The target was a pyridoxamine 5'-phosphate oxidase family protein from a Candidatus Saccharibacteria bacterium.

Target sequence: MHKNNTDHKLIHAFLKKHPMGVLSTVGVDNVPWGAAVYYLSDEDFNIYFVTRAESLKYKNIEMNPYAALTVSDSETQITVQLSGKVSTMPVQKYMDVFFDKFANIRPDGDYEWAPPIDKVHEGNYMPLQLTPTKMQYADYGSRRIEVQGNYIEQIIPNPK

Starting minibinder sequence: NEEDQIIAAKYMVKWVKHISDDKEWARRRGAFTMKVLNKLSKKYDNEEIEELKEELQEILDAL

Here is the predicted structure of the unmutated complex.
Amino acid sequence: MHKNNTDHKLIHAFLKKHPMGVLSTVGVDNVPWGAAVYYLSDEDFNIYFVTRAESLKYKNIEMNPYAALTVSDSETQITVQLSGKVSTMPVQKYMDVFFDKFANIRPDGDYEWAPPIDKVHEGNYMPLQLTPTKMQYADYGSRRIEVQGNYIEQIIPNPK
Amino acid sequence: NEEDQIIAAKYMVKWVKHISDDKEWARRRGAFTMKVLNKLSKKYDNEEIEELKEELQEILDAL
Repeated sequence: MHKNNTDHKLIHAFLKKHPMGVLSTVGVDNVPWGAAVYYLSDEDFNIYFVTRAESLKYKNIEMNPYAALTVSDSETQITVQLSGKVSTMPVQKYMDVFFDKFANIRPDGDYEWAPPIDKVHEGNYMPLQLTPTKMQYADYGSRRIEVQGNYIEQIIPNPK
Repeated sequence: NEEDQIIAAKYMVKWVKHISDDKEWARRRGAFTMKVLNKLSKKYDNEEIEELKEELQEILDAL
């Protein structure tokens, strides 16, 4: 098991490179729901995203704030999974976080790119934060054949 | 709601200023942001929206 600064750096780089993932939420009668979200991540692995207030994922979060984010890359066969608790944020605070942490994102040559937070101007998007308590990094693309999941590491995102 | 949309618009104007060292990007974002402000001013009778339009125009004129 490999828990060090290098693992955190690898996960940060992966999350920055892959800005969309599947958010899993729990609905009524424990029925799960999976939905694609565009997100930003910070140095503590907090996940910032917006969703429509009338969406099933938002309704699920209101009733049960526990959720998971899964991000996969089919070329490298790497998967990162985060689970934790989702909270809502006042729009003012969310915008302050954006400028503190993300204002220097500048995709080369993509003048059509906009930060995900732009959708709040539409009036029906809610800003949310997933605070992870557990992460998993899995590298299925290594040539190693591993019977017991040696390619899977459990990582604590906020060691005390 | 109106308050949240206006807060978002304020930050969109601030974003155009933040990227103004890249004139092409700032012009494209500014044009989109002005469209948003025009829609909001049709939807809401709020002096703050007109102030944002003036601020954005000053930023764009300086590019």

All structures and binding outcomes described here were computed, not measured.

## Mutant 1

On this prediction, changing binder aspartate 4 to asparagine left binding about the same. Both side chains rested against target Val91 from the first helix, which suggested that the negative charge mattered little there. The starting sequence remained the working design.

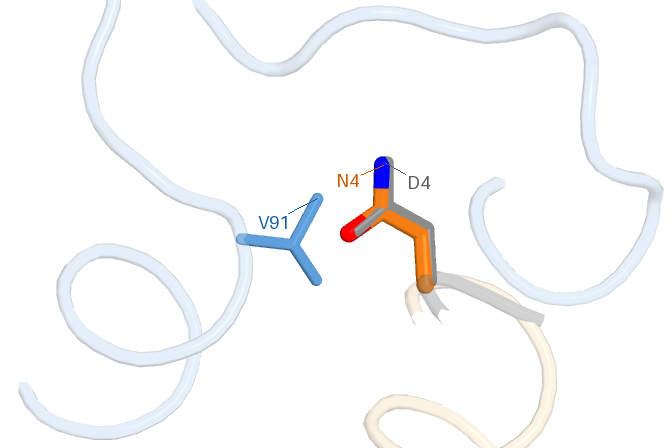
Aspartate 4 to asparagine beside target Val91, with the old side chain in gray, the new one in orange and the target's residues in blue. Throughout, dashed lines are the polar contacts of just the one model drawn; some don't hold up in repeat predictions, and the text doesn't count them.

## Mutant 2

Predicted affinity after swapping isoleucine 19 to threonine stood level with that of the working design. This first-helix position went from grazing target Arg106 to lying against it, but the fuller contact brought no evident benefit. The swap was not kept.

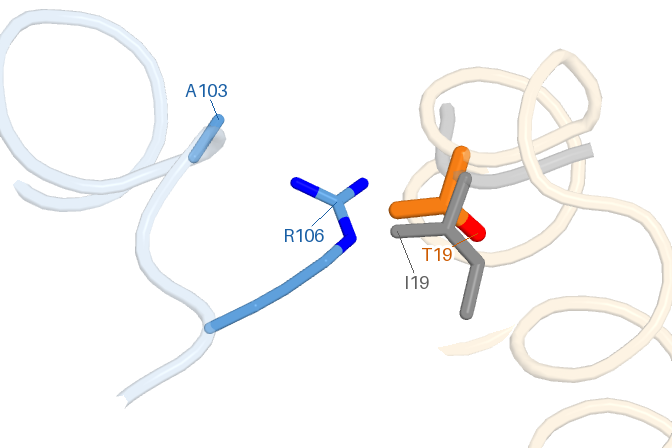
Isoleucine 19 to threonine, with target Ala103 and Arg106.

## Mutant 3

For the binder carrying asparagine 1 to leucine and isoleucine 19 to phenylalanine, modelled association was disfavored relative to the working design. The original residues had only brushed target Gly123 and Arg106, respectively. The mutant could not be placed reliably, so its contacts offered no explanation, and both swaps were dropped.

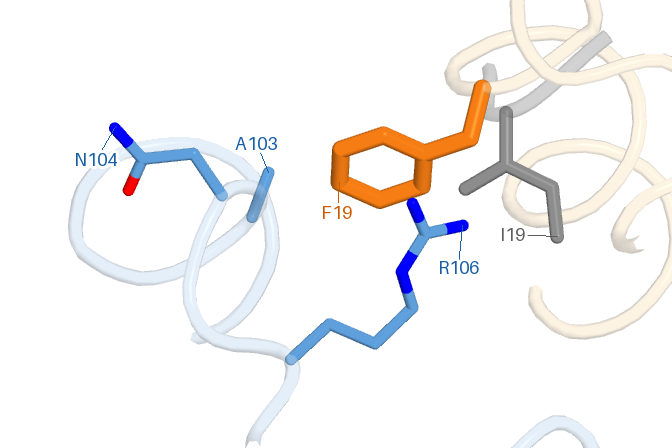
Isoleucine 19 to phenylalanine, with target Ala103, Asn104 and Arg106.

## Mutant 4

Given the swap of aspartate 4 to tryptophan, the binder was expected to bind far worse. Asp4 had touched target Val91, whereas the mutant had no dependable binding geometry. Since asparagine had been tolerated, the bulk of the indole was a likelier cause than the loss of charge. Asp4 was retained.

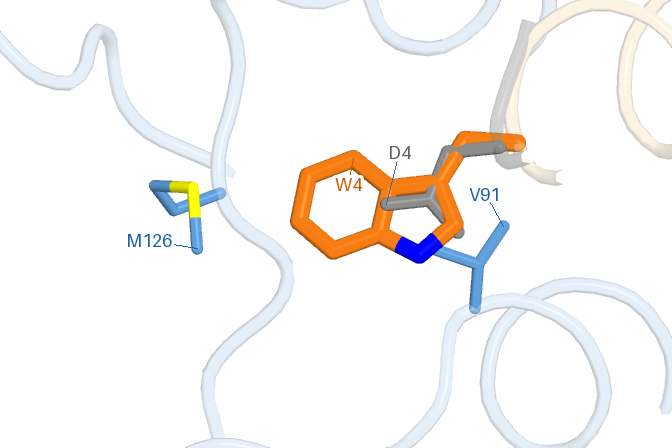
Aspartate 4 to tryptophan, with target Val91 and Met126.

## Mutant 5

Together, methionine 12 to leucine and tyrosine 44 to phenylalanine made predicted binding stronger. In the first helix, Met12 had leaned on target His121, while the branched Leu12 lightly touched Ile117 and Asp118. Loop position 44 had no consistent target contact in either form.

Elsewhere, binder Tyr11 and Trp15 gained packing against target Asp96 and Ile117, respectively, and binder Asp22 formed a hydrogen bond to target Tyr111. Binder Gln5 lost its bond to the target His121 backbone. Location made Leu12 the more plausible contributor, but the swaps were never separated. Both entered the working design.

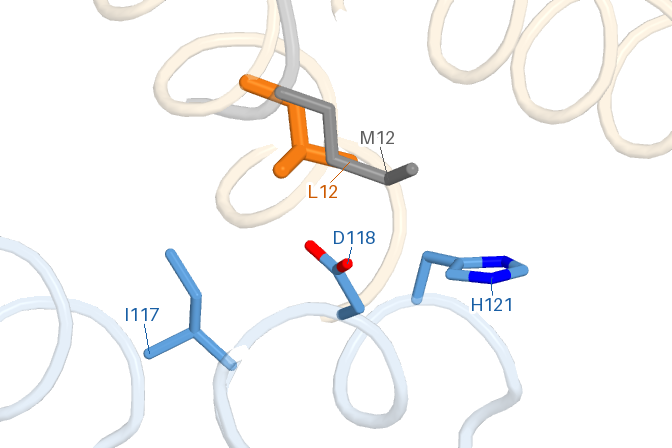
Methionine 12 to leucine, with target Ile117, Asp118 and His121.

## Mutant 6

Computed affinity after changing alanine 8 to glycine fell below that of the working design. The alanine methyl had nestled against target Val120 and His121, while glycine only skimmed Met95 and Val120. The packing just gained by binder Tyr11 and Trp15 also disappeared. Glycine probably left a gap and loosened the first helix, and Ala8 was retained.

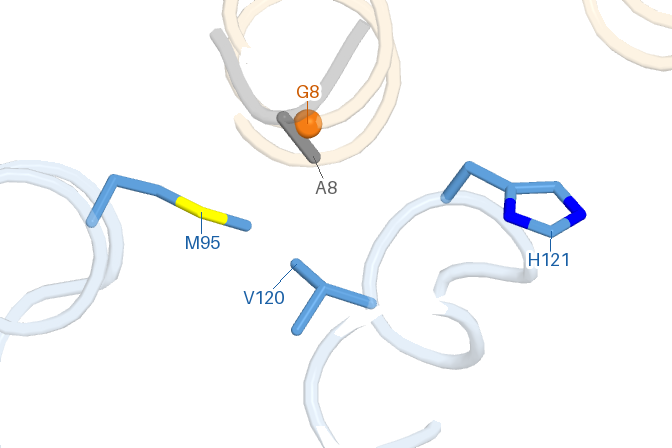
Alanine 8 to glycine, with target Met95, Val120 and His121.

## Mutant 7

For the binder carrying lysine 14 to isoleucine, predicted association was less favorable than for the working design. Both residues met target Phe99 from the first helix. Binder Asp21 gained a salt bridge to target Arg106, but binder Tyr11 lost its packing against target Asp96. Lysine's long, flexible chain may have suited the phenyl ring better than a branched one, and it stayed.

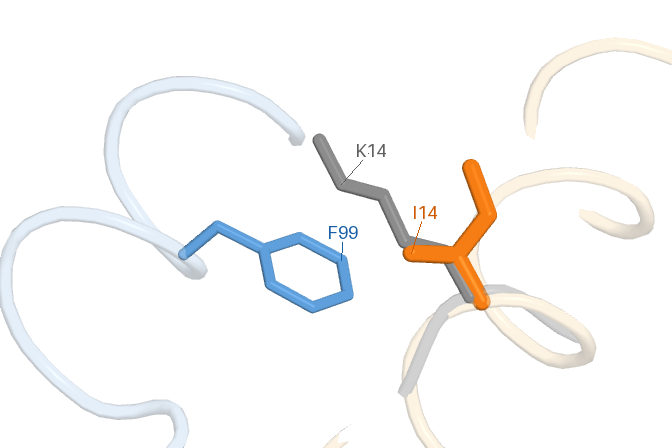
Lysine 14 to isoleucine, with target Phe99.

## Mutant 8

With tyrosine 11 changed to histidine, the binder was expected to bind worse. Tyr11 had spanned target Gln92, Met95, Asp96 and Phe99, hydrogen bonding to Gln92 and Asp96. Histidine kept the Asp96 bond and the contacts with Met95 and Phe99 but lost Gln92, and binder Trp15 lost target Ile117. The smaller ring apparently covered too little of this helical surface, and the swap was discarded.

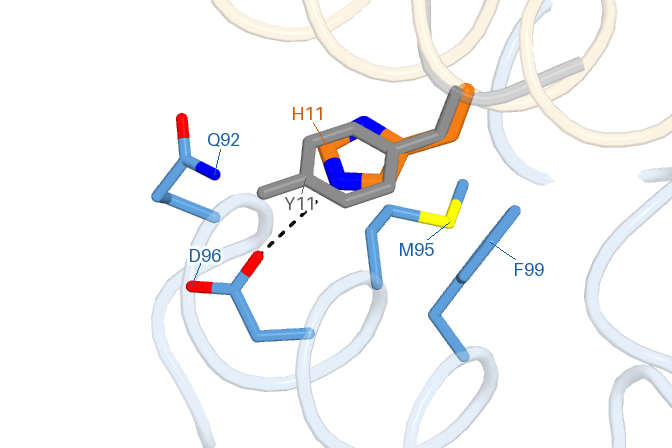
Tyrosine 11 to histidine, with target Gln92, Met95, Asp96 and Phe99.

## Mutant 9

On this prediction, glutamine 5 to threonine with glutamate 24 to leucine made binding weaker. In the first helix, Gln5 had lain along target His121, Glu122 and Gly123, whereas threonine reached only His121. In the second, Leu24 preserved the contact with target Tyr111. Binder His18 gained packing against target Asn104, and binder Trp15 lost target Trp113. Shorter reach at position 5 may have contributed, although it was not isolated. Neither swap was kept.

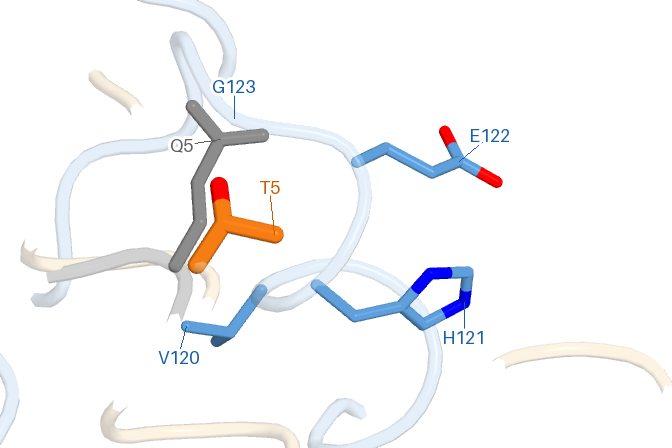
Glutamine 5 to threonine, with target Val120, His121, Glu122 and Gly123.

## Mutant 10

Modelled affinity after glutamine 5 to methionine and arginine 29 to tyrosine stood far below that of the working design. No trustworthy arrangement of the complex emerged. The swaps removed both the amide beside target His121 and the second-helix charge that had paired with target Asp118. Either loss could have mattered, and the pair was rejected.

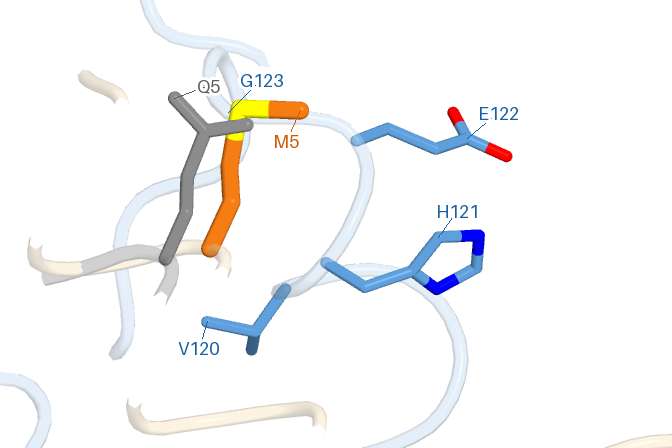
Glutamine 5 to methionine, with target Val120, His121, Glu122 and Gly123.

## Mutant 11

For the binder carrying aspartate 4 to proline and aspartate 22 to glutamate, computed association was disfavored. Pro4 still touched target Val91. In the binder's loop, Glu22 kept the salt bridge to target Arg106 but lost the hydrogen bond to Tyr111, and binder Trp15 parted from target Trp113. The longer acid may have fitted poorly, or proline may have disturbed the first helix. Both aspartates were retained.

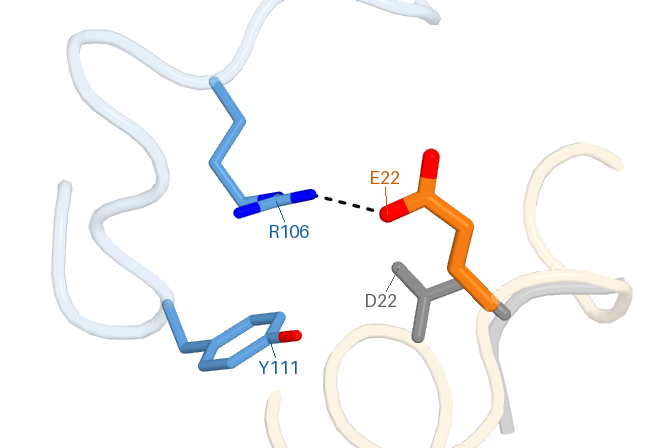
Aspartate 22 to glutamate, with target Arg106 and Tyr111.

## Mutant 12

Given glutamine 5 to leucine and isoleucine 7 to valine, the binder was expected to bind far worse. Leu5 kept target His121 but lost Glu122 and Gly123, and Val7 kept target Gln92 but lost Val91. Binder Ala8 also lost target Val120, and binder Trp15 lost target Trp113 and Ile117. The pair seemed to loosen the first helix's hold over several turns and was not carried forward.

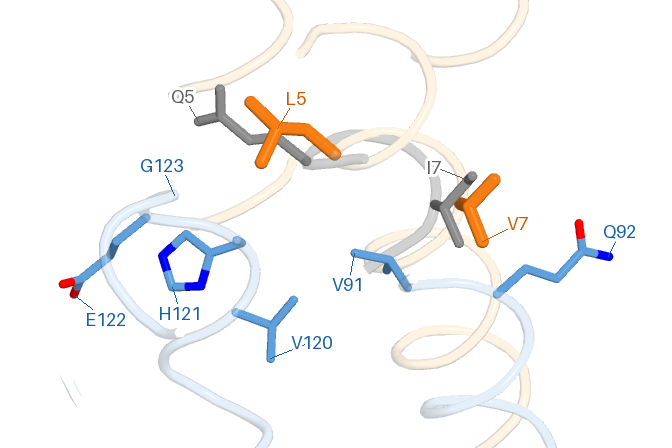
Glutamine 5 to leucine and isoleucine 7 to valine, with target Val91, Gln92 and Val120 through Gly123.

## Mutant 13

Changing tryptophan 25 to arginine made predicted binding far weaker. From the second helix, the indole had rested against target Asn104, Arg106 and Tyr111, but the mutant's placement was uncertain. Replacing an aromatic surface with a positive charge near target Arg106 plausibly cost packing and added repulsion. The working design was unchanged.

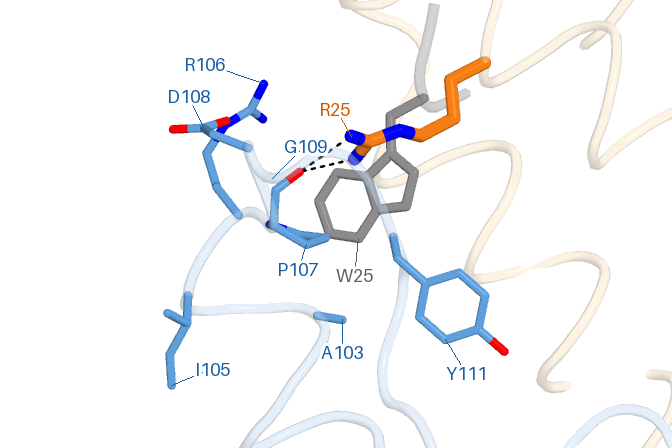
Tryptophan 25 to arginine, with target Ala103, Ile105 through Gly109, and Tyr111.

## Mutant 14

Predicted affinity after swapping histidine 18 to tryptophan lay below that of the working design. Both rings contacted target Phe99 and Ala103 from the first helix, but only histidine hydrogen bonded to Asn104. The larger ring apparently did not compensate for that polar contact, and His18 stayed.

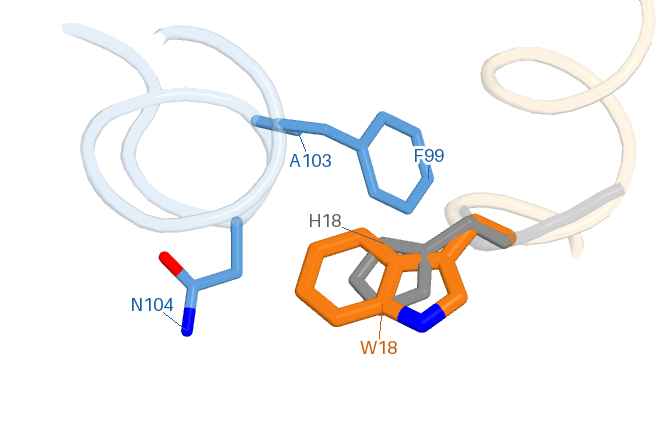
Histidine 18 to tryptophan, with target Phe99, Ala103 and Asn104.

## Mutant 15

For the binder carrying tryptophan 25 to tyrosine, modelled association was strongly favored over the working design. Tyr25 kept target Arg106 and Tyr111, exchanged Asn104 for Trp113, and hydrogen bonded to the Trp113 backbone. The phenol seemed to suit this loop by combining aromatic packing with a hydroxyl that could reach the main chain.

Binder Gln5 regained its bond to the target His121 backbone, and binder Leu12 settled against target Ile117 and Asp118. Binder Tyr11 lost packing against target Asp96, while binder Trp15 lost target Ile117 and a bond to the Ala103 backbone. Tyr25 joined the working design.

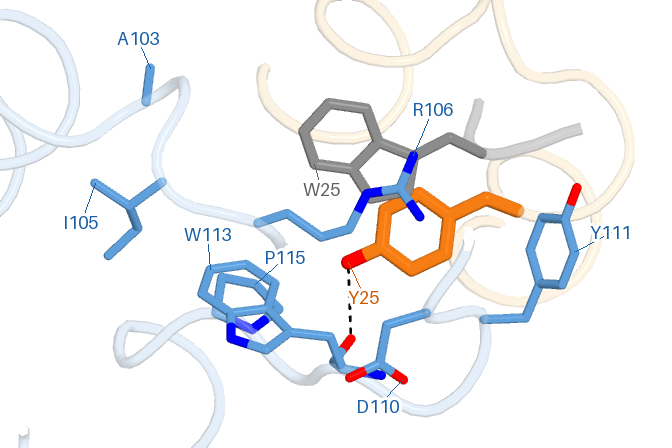
Tryptophan 25 to tyrosine, with target residues including Arg106, Tyr111 and Trp113.

## Mutant 16

With tyrosine 25 changed to phenylalanine, the binder was expected to bind worse. Phe25 touched target Arg106, Pro107 and Tyr111 but no longer engaged Trp113. Several surrounding contacts reverted to their earlier state, with binder Gln5 losing its backbone bond and binder Leu12 losing target Asp118. Because only the hydroxyl had been removed, the result supported a role for its hydrogen bond. Tyr25 was retained.

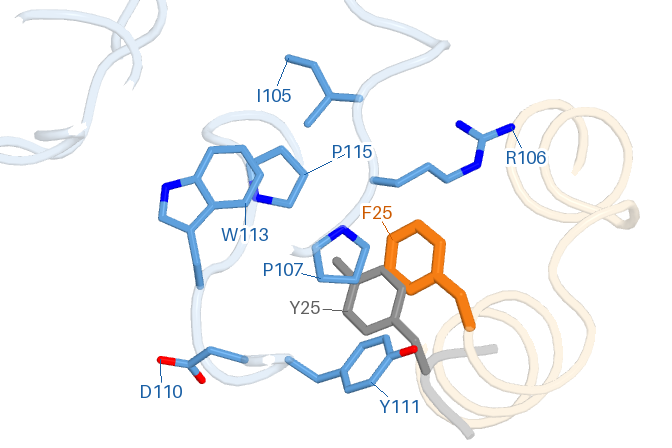
Tyrosine 25 to phenylalanine, with target residues including Arg106, Pro107, Tyr111 and Trp113.

## Mutant 17

On this prediction, swapping tryptophan 15 to tyrosine made binding stronger. In the first helix, Tyr15 kept target Phe98, Phe99 and Pro115 while giving up Ala103 and Trp113. Binder Tyr11 gained packing against target Gln92, and binder Tyr25 lost packing against target Trp113 but kept the backbone bond. The smaller ring may have let the helix seat more comfortably, although the contacts alone did not explain the gain. The swap was kept.

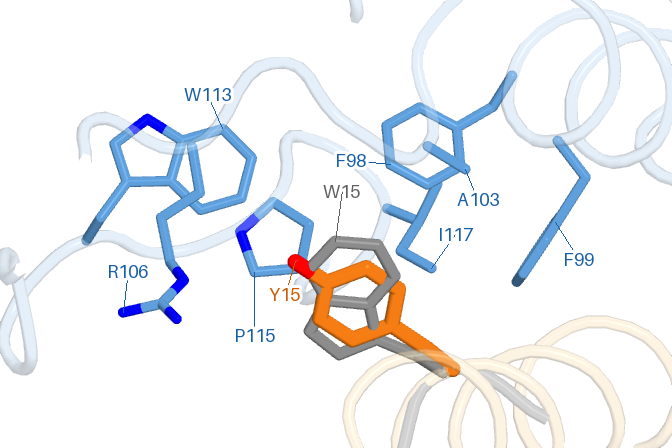
Tryptophan 15 to tyrosine, with target residues including Phe98, Phe99, Ala103, Trp113 and Pro115.

## Final design

The best design combined methionine 12 to leucine, tryptophan 15 to tyrosine, tryptophan 25 to tyrosine and tyrosine 44 to phenylalanine. It was predicted to bind far better than the starting minibinder, and its interface was modelled with confidence.

Final sequence: NEEDQIIAAKYLVKYVKHISDDKEYARRRGAFTMKVLNKLSKKFDNEEIEELKEELQEILDAL

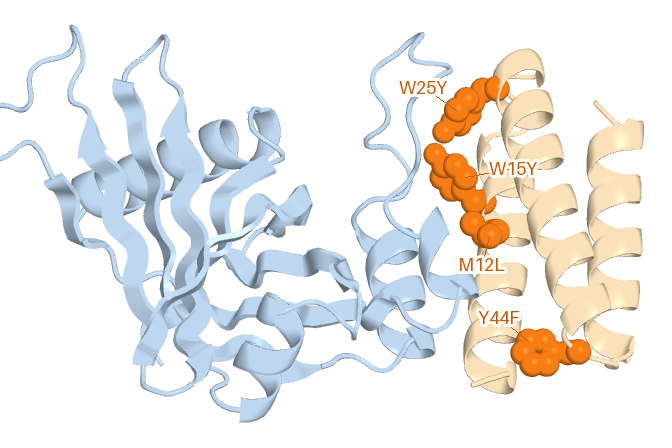
The whole final complex, with the target in pale blue, the binder in pale orange and the side chains that differ from the start as orange spheres.

## What the predictions favored

The predictions favored tyrosine at three binder positions. At 25 it lay against target Arg106 and Tyr111 and bonded to the Trp113 backbone, outperforming tryptophan and phenylalanine. At 15 it met target Phe98, Phe99 and Pro115 and surpassed tryptophan. At 11 it joined hydrophobic contact with bonds to target Gln92 and Asp96 and surpassed histidine.

Along the binder's first helix, single swaps also supported the methyl of Ala8 against target Val120 and His121, the long chain of Lys14 against target Phe99, and the polar ring of His18 by target Asn104. Paired swaps gave less certain support to binder Gln5, Ile7 and Leu12, and to binder Asp22 and Arg29 as charge partners for target Arg106 and Asp118.

The computed results argued most strongly against tryptophan at binder position 4, arginine at 25, and a hydrophobic replacement for Gln5 combined with the loss of Ile7 or Arg29. Overall, they favored close-fitting side chains with well-placed hydrogen-bonding groups over added bulk.